# Substitutions in a nanobody against an acidic, helical protein surface

The nanobody covered a mostly helical surface on an aspartate/homoserine dehydrogenase NAD-binding domain-containing protein from Gammaproteobacteria. One helix presented a row of glutamates, and a neighboring stretch offered hydrophobic side chains and exposed backbone. The structures and the binding outcomes here were all computed, with nothing measured.

Target sequence: MADDTVNGDIRVALVGLGEIGELFAEMLLEQTQVKNAPVKIVAVADRHLDSPIALGFAQNNIPVFEDALDLVDLGDKVDIIFNLTENPSVDVSMNLRLMKNKNRHTVIVPVMVAKLLQVFFAD

Starting nanobody: QVKLEESGGGSVQAGGSLRLSCAASGHIPNIRVMGWFRQVPGKEREGVARIYVKSNFKWYADSVRDRFTISQDNAKNTVYLQMNSLKLEDTAIYYCTLSRRKGARSWETVDVWGQGTQVTVSS

Predicted starting complex, target first:
Amino acid sequence: MADDTVNGDIRVALVGLGEIGELFAEMLLEQTQVKNAPVKIVAVADRHLDSPIALGFAQNNIPVFEDALDLVDLGDKVDIIFNLTENPSVDVSMNLRLMKNKNRHTVIVPVMVAKLLQVFFAD
Amino acid sequence: QVKLEESGGGSVQAGGSLRLSCAASGHIPNIRVMGWFRQVPGKEREGVARIYVKSNFKWYADSVRDRFTISQDNAKNTVYLQMNSLKLEDTAIYYCTLSRRKGARSWETVDVWGQGTQVTVSS
């Protein structure tokens, strides 16, 4: 079972695959697919399911949802959800759903933290 | 400045195959994405395939994803497009494209376009 075997891997999900999200996803994919970092992208959400990056995730067997709340509803199988949109209502909605689900494990990370990480990991 | 040199275009009967090549030369800064667009005269250019060069993550347009394969040789800054099971509707000018990372706060789509190579599929 993939979920049982990822005890050492950090399971992340991404919300928003616009310009910021695509660049962040590229950085993360380099870490996971080339540098073998113990991180796994388990799902993504984006309103544009037919964008090139969204189709790329689907073609690589990573689920793509239209609604960010579907990521929250994955439960404690997701450690970190990066909100890569600049829409604060997405943060609010996801945090409210975490509270409703009584999920105290999953962390919602706002876009400014993702931007900071990109600064430190830019080559 | 970066220059893209395409090769491998030409004429082929439906059901046949072609392989396009594109080599990036000149001052080659932080190459982020290489790929292919195509254009039928009188219509807008459309994306065909992308490869994120550092992660080897790939995307294909839905119309080609089971017939075309993008690949790269990082040592030569070269990408390839293997086009199998070609159809009449694949007739177009194919453009190699390149995007660079310009910094953490600068996002872009395409920085450099090749001159294009004609692909003609006949019955």

Numbering runs sequentially along each chain, without an antibody scheme. Every substitution was in the nanobody, and each mutant was made from and compared with the parent sequence, meaning the best design up to that point.

## CDR2 and the glutamate helix

K58T replaced a CDR2 lysine that only grazed target G56, Q59 and N60. With K58T in place, the binder was predicted to roughly match the parent sequence, which was kept. Threonine grazed the same residues, so the lysine side chain probably contributed little.

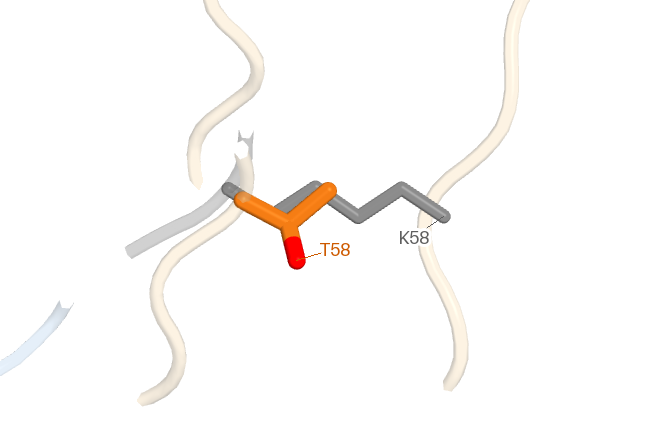
Close-up of K58T, with the old side chain gray and the new one orange; target residues, blue in other close-ups, are too distant to appear. Dashes in these pictures mark polar contacts in a single prediction; the text goes by what most predictions agree on, which may be fewer bonds.

The next mutant combined S55L, K58R and A104P. In CDR2, S55 had rested against target L29 and E30 and K58 had been peripheral, while A104 in CDR3 had no consistent contact. The predicted verdict was greatly reduced binding. No reliable binding mode emerged. Leucine may have crowded the serine's space, but the three effects could not be separated.

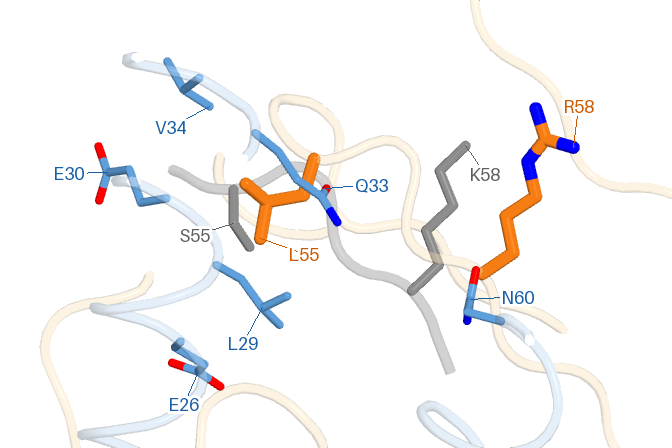
S55L and K58R, with target L29, E30, Q33 and N60.

F57K changed a CDR2 phenylalanine that lay against L29, G56, F57 and N60 of the target. Of the two, the parent sequence was by far the better predicted binder. The mutant could not be placed with confidence, plausibly because a flexible, charged chain was a poor replacement for a flat ring on a largely nonpolar patch.

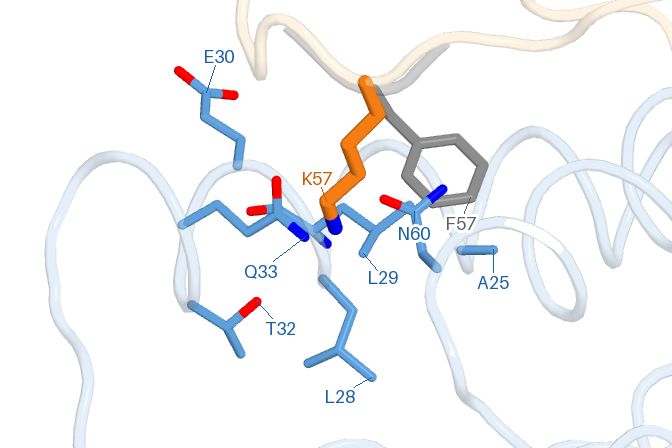
F57K overlaid on the earlier pose, with target L29, E30 and N60.

N30G, R32H and K54G came together. In CDR1, N30 had no steady partner, whereas R32 formed salt bridges with target E22 and E26. K54 in CDR2 leaned on target E30 and paired with D123. When this mutant was modeled, the complex was severely destabilized, and its geometry was uncertain. Removing positive charges that faced acidic residues was a likely cause, though no substitution was isolated.

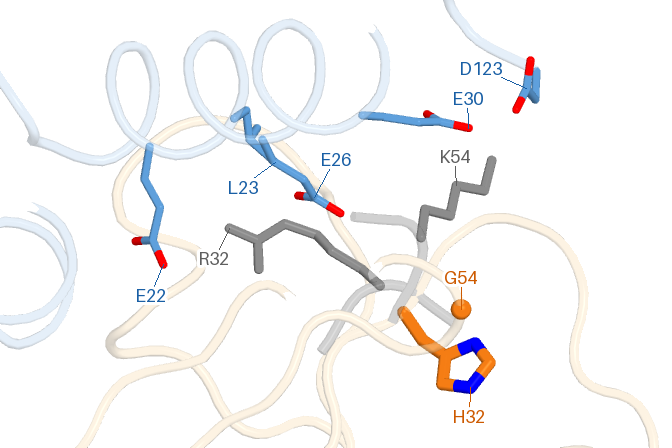
K54G and R32H overlaid on the earlier pose, with target E22, E26, E30 and D123.

Y52D replaced a CDR2 tyrosine that hydrogen-bonded to target E22 and packed against E22 and E26. The resulting complex was predicted to be far less tight than that of the parent sequence. No dependable pose was found. Aspartate removed the ring and probably brought a repulsive charge close to the glutamates.

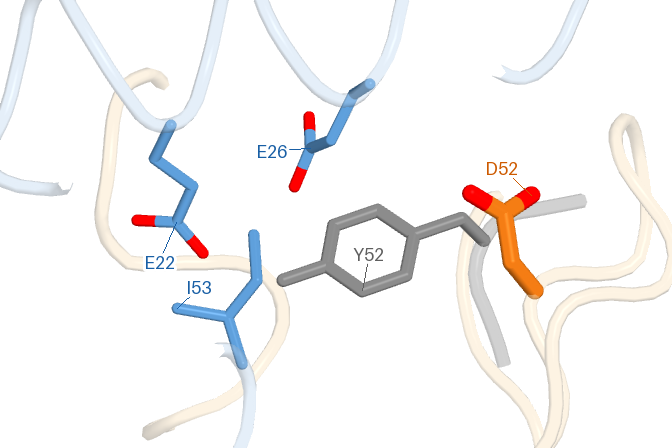
Y52D, with target E22, E26 and I53.

R32N, S55N and F57I altered the arginine bridging target E22 and E26, the serine against target L29 and E30, and the ring over target L29 and G56. From the models, it seemed that this combination left affinity much lower. The binder had no convincing placement, and the loss could have come from charge, packing or both.

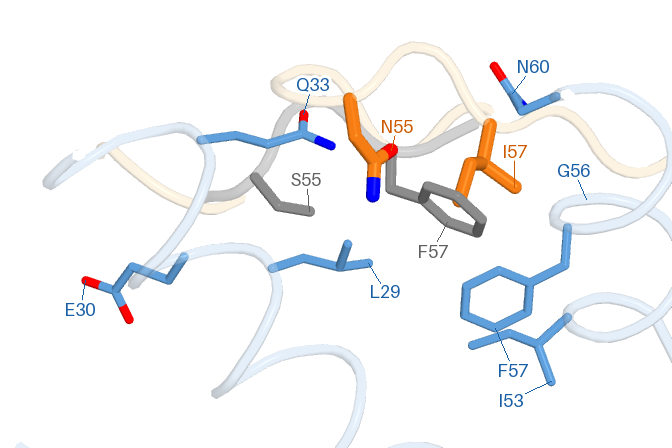
F57I and S55N, with target L29, E30, G56, F57 and N60.

K54R exchanged the lysine that touched target E30 and formed a salt bridge with D123. With K54R in place, the binder outperformed the parent sequence in the prediction and became the new parent. Arginine still packed against target E30 and now made its salt bridge there, while nanobody W107 picked up target S51. The broad guanidinium group may have paired more readily with the helical glutamate than lysine did with the target's terminal aspartate.

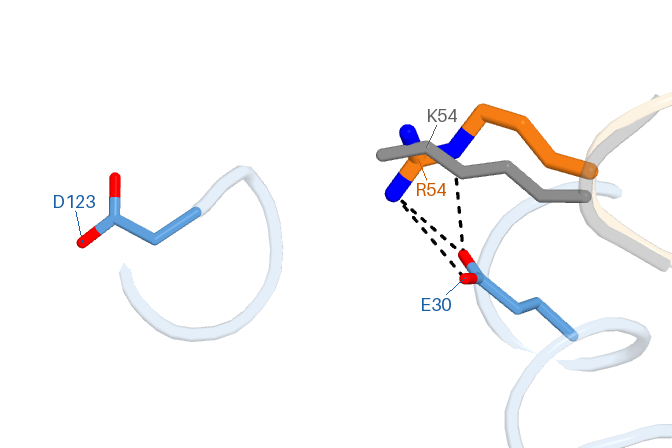
K54R, with target E30 and D123.

R50K, Y52I and R54A all fell in CDR2. In the updated parent sequence, R50 only brushed target P52, Y52 packed against target E26 and I53, and R54 paired with target E30. The computed verdict was much weaker binding. No trustworthy arrangement remained. Losing the ring and the salt bridge together could account for that, although their shares were unknown.

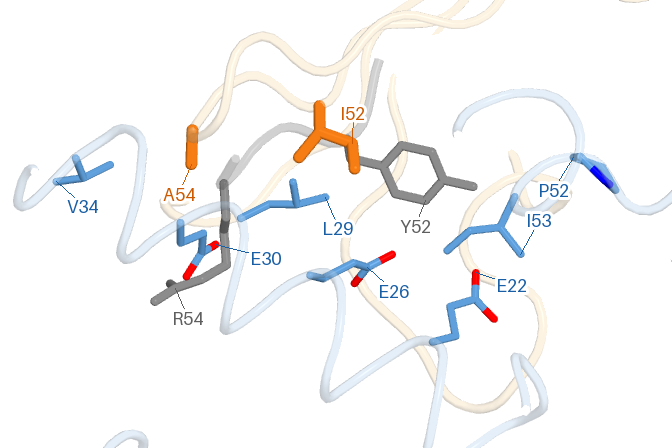
R54A and Y52I, with target E22, E26, E30 and I53.

## Contacts across the three loops

R32H was combined with G103V and R105Q in CDR3. R32 had bridged target E22 and E26, G103 had skimmed target E19, and R105 had lain against target H48. Between this mutant and the parent sequence, the models favored the parent. Histidine touched target E26 without salt bridges, valine barely reached E22 and L23, and glutamine had no steady partner. Nanobody K102 gained packing on target L23, apparently too little to offset the combined losses.

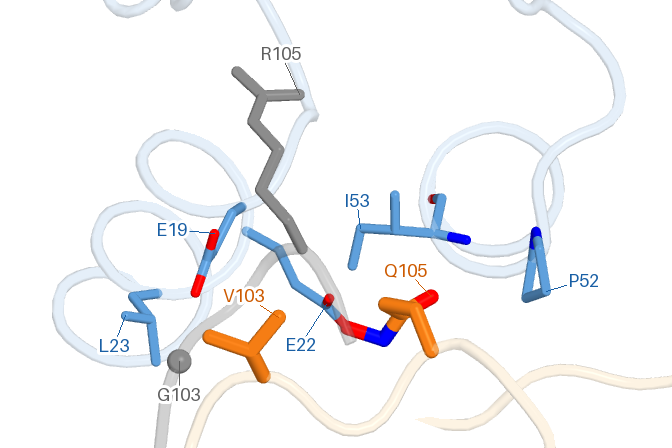
R105Q and G103V, with the old binder overlaid on the new pose beside target E19, E22 and L23.

F57G removed the side chain covering target L29, G56, F57 and N60. When F57G was modeled, the complex was strongly destabilized. The pose became unreliable, presumably because glycine left the patch uncovered and may have loosened the loop.

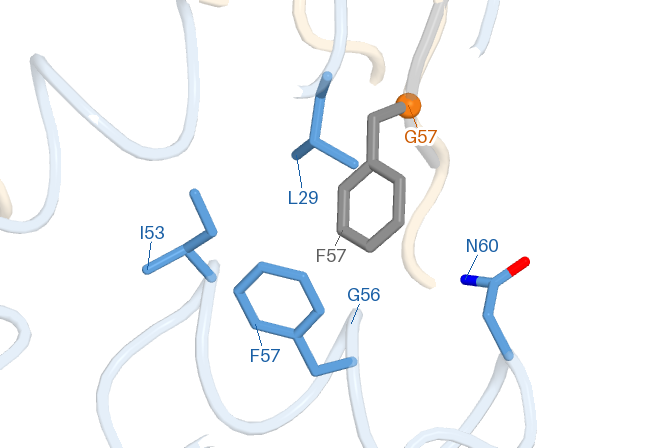
F57G overlaid on the earlier pose, with target L29, G56, F57 and N60.

R54N replaced the arginine that both packed against and paired with target E30. This mutant was expected to bind less tightly than the parent sequence. Asparagine kept the packing but lost the salt bridge, suggesting that the charge mattered beyond simple contact.

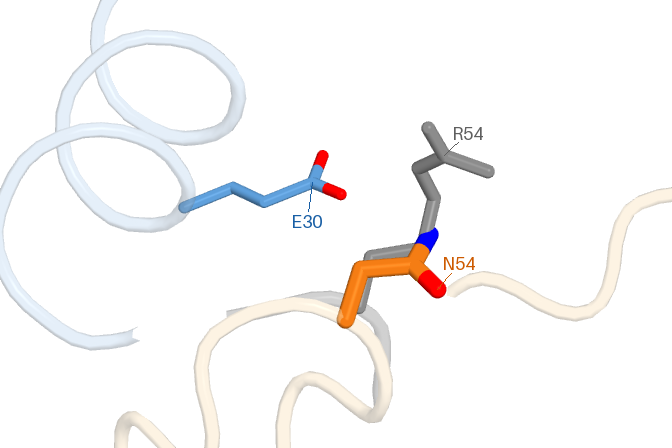
R54N, with target E30.

S55D changed the serine beside target L29 and E30. The calculations suggested that S55D left affinity far lower. No clear binding mode survived. A larger side chain may not have fitted, and a carboxylate next to target E30 would probably have been repelled as well.

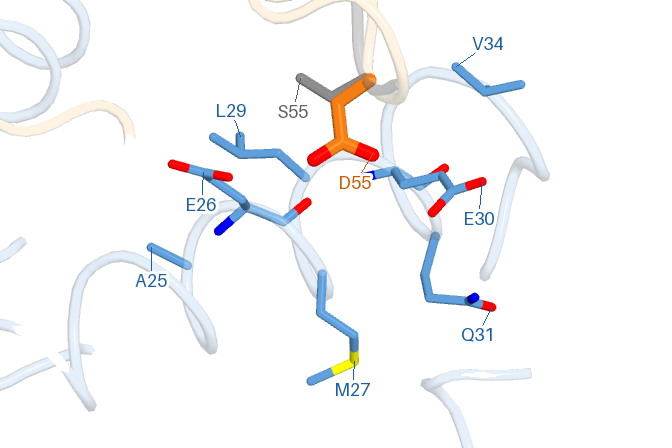
S55D overlaid on the earlier pose, with target E26, L29 and E30.

F57M put methionine in place of the ring against target L29, G56, F57 and N60. With F57M in place, the binder was predicted to fall far short of the parent sequence, and its position was poorly defined. Taken with the lysine and glycine results, this suggested that the patch needed the ring's broad, rigid shape as well as its hydrophobicity.

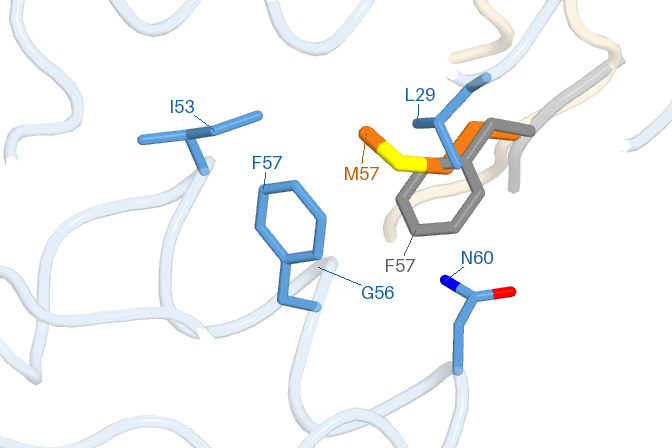
F57M, with target L29, I53, G56, F57 and N60.

## CDR3 and the adjoining CDR1 and CDR2 contacts

A104L, W107F and T109R all lay in CDR3. A104 had grazed target E19 and E22, W107 had rested on target S51 and P52, and T109 had no stable contact. The predicted verdict was greatly improved binding, and this mutant became the parent sequence.

Leucine packed against target Q118 and V119. Phenylalanine lay on target E19, E22 and L23, with a backbone hydrogen bond to E19, and the new arginine formed a salt bridge with E22. Elsewhere, nanobody R50 regained its starting salt bridge to target E22, the K58 backbone hydrogen-bonded to target N60, and R105 packed against target K115. CDR3 seemed to have settled into a better position, adding nonpolar coverage and charge pairing, but the credit belonged to the set.

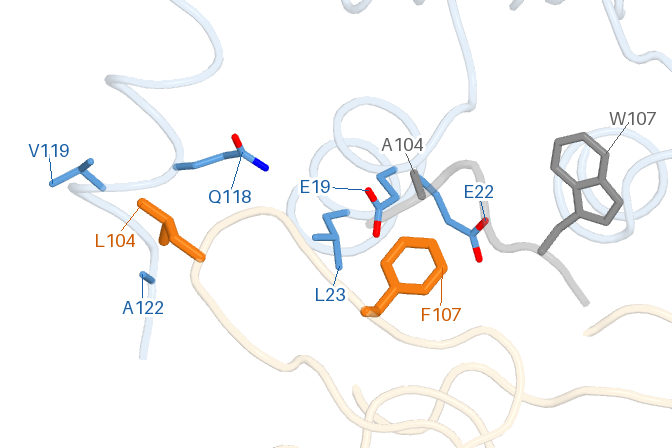
W107F and A104L, with the old binder overlaid on the new pose beside target E19, E22, L23, Q118 and V119.

R32M, R101Q and L104F changed the arginine paired with target E22 and E26, a CDR3 arginine on target L23, and the leucine on target Q118 and V119. Of the two designs, the parent sequence was predicted to bind far better. Methionine packed against target E22, L23 and E26 without salt bridges, and glutamine stayed on L23. The new phenylalanine merely brushed target E22. Nanobody R105 also lost target K115, and F107 lost target E19. Weaker charge pairing and a displaced CDR3 may both have contributed.

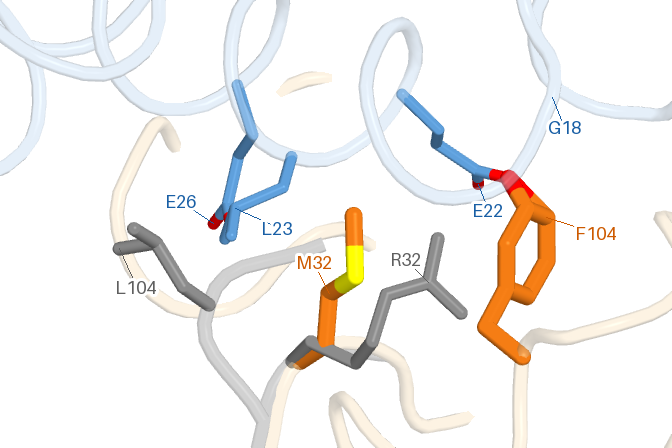
L104F and R32M, with the old binder overlaid on the new pose beside target E22, L23 and E26.

Y52V, S55R and R101Y came next. Y52 had hydrogen-bonded to target E22 and packed against E22, E26 and I53. S55 had touched target L29 and E30, and R101 had touched target L23. When these substitutions were modeled, the complex was heavily destabilized, with no credible pose. Losing the tyrosine or crowding position 55 could have outweighed any attraction between the new arginine and the glutamates.

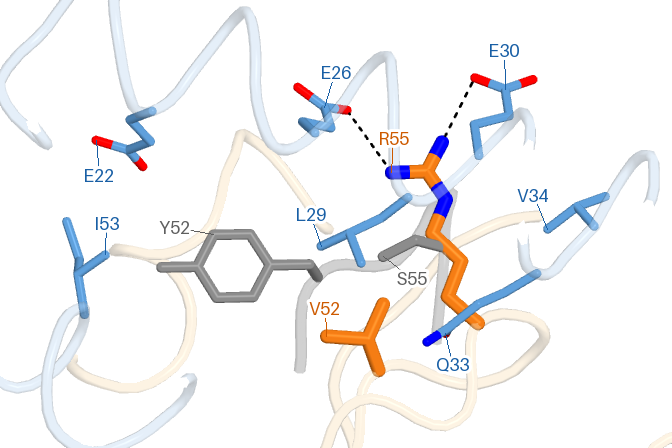
S55R and Y52V, with target E22, E26, L29, E30 and I53.

S55T added a methyl group to the serine against target L29 and E30. The complex was predicted to be much less tight than that of the parent sequence. Threonine touched the same residues, so the contacts did not explain the drop. A very snug site, or a loop intolerant of branching, would fit this and the other results at position 55.

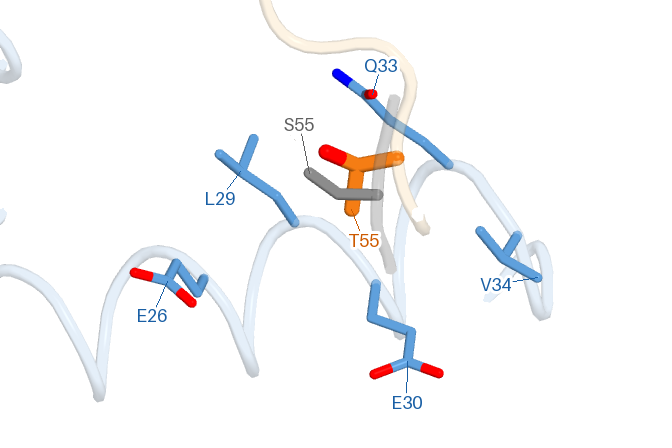
S55T, with target E26, L29, E30, Q33 and V34.

## What the target wants from a binder

The best design carried K54R, A104L, W107F and T109R. It was predicted to bind far better than the starting nanobody, with a confidently modeled interface.

Final nanobody: QVKLEESGGGSVQAGGSLRLSCAASGHIPNIRVMGWFRQVPGKEREGVARIYVRSNFKWYADSVRDRFTISQDNAKNTVYLQMNSLKLEDTAIYYCTLSRRKGLRSFERVDVWGQGTQVTVSS

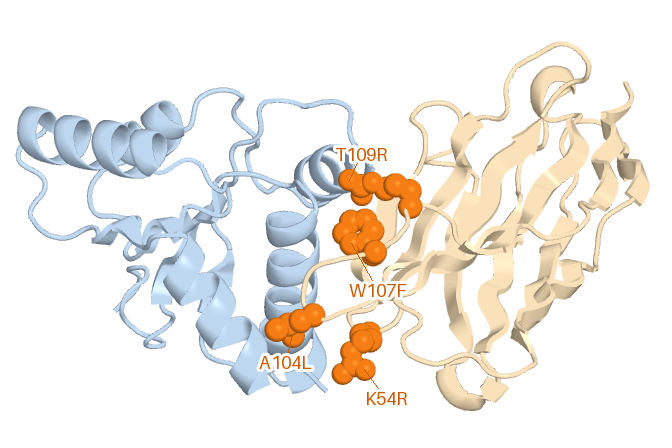
The whole final complex, with the target pale blue, the binder pale orange and side chains that differ from the start as orange spheres.

The predictions favored positive charge along the glutamate helix: nanobody R32 against target E22 and E26, R50 and R109 against E22, and R54 against E30. The cleanest evidence came from position 54, where arginine beat both lysine and asparagine.

In CDR2, they favored tyrosine at 52, a small serine at 55, and phenylalanine at 57 over target L29, G56 and F57. Nanobody W59 covered target P52, L55 and G56, while the backbones of K58 and Y60 bonded to target N60 and Q59, respectively. In CDR3, the favored combination put leucine at 104 on target Q118 and V119, and phenylalanine at 107 on target E19, E22 and L23.

The models argued against acidic side chains facing the glutamates, giving up salt bridges, enlarging nanobody S55 even slightly, and replacing the rings of nanobody Y52 or F57 with nonaromatic groups.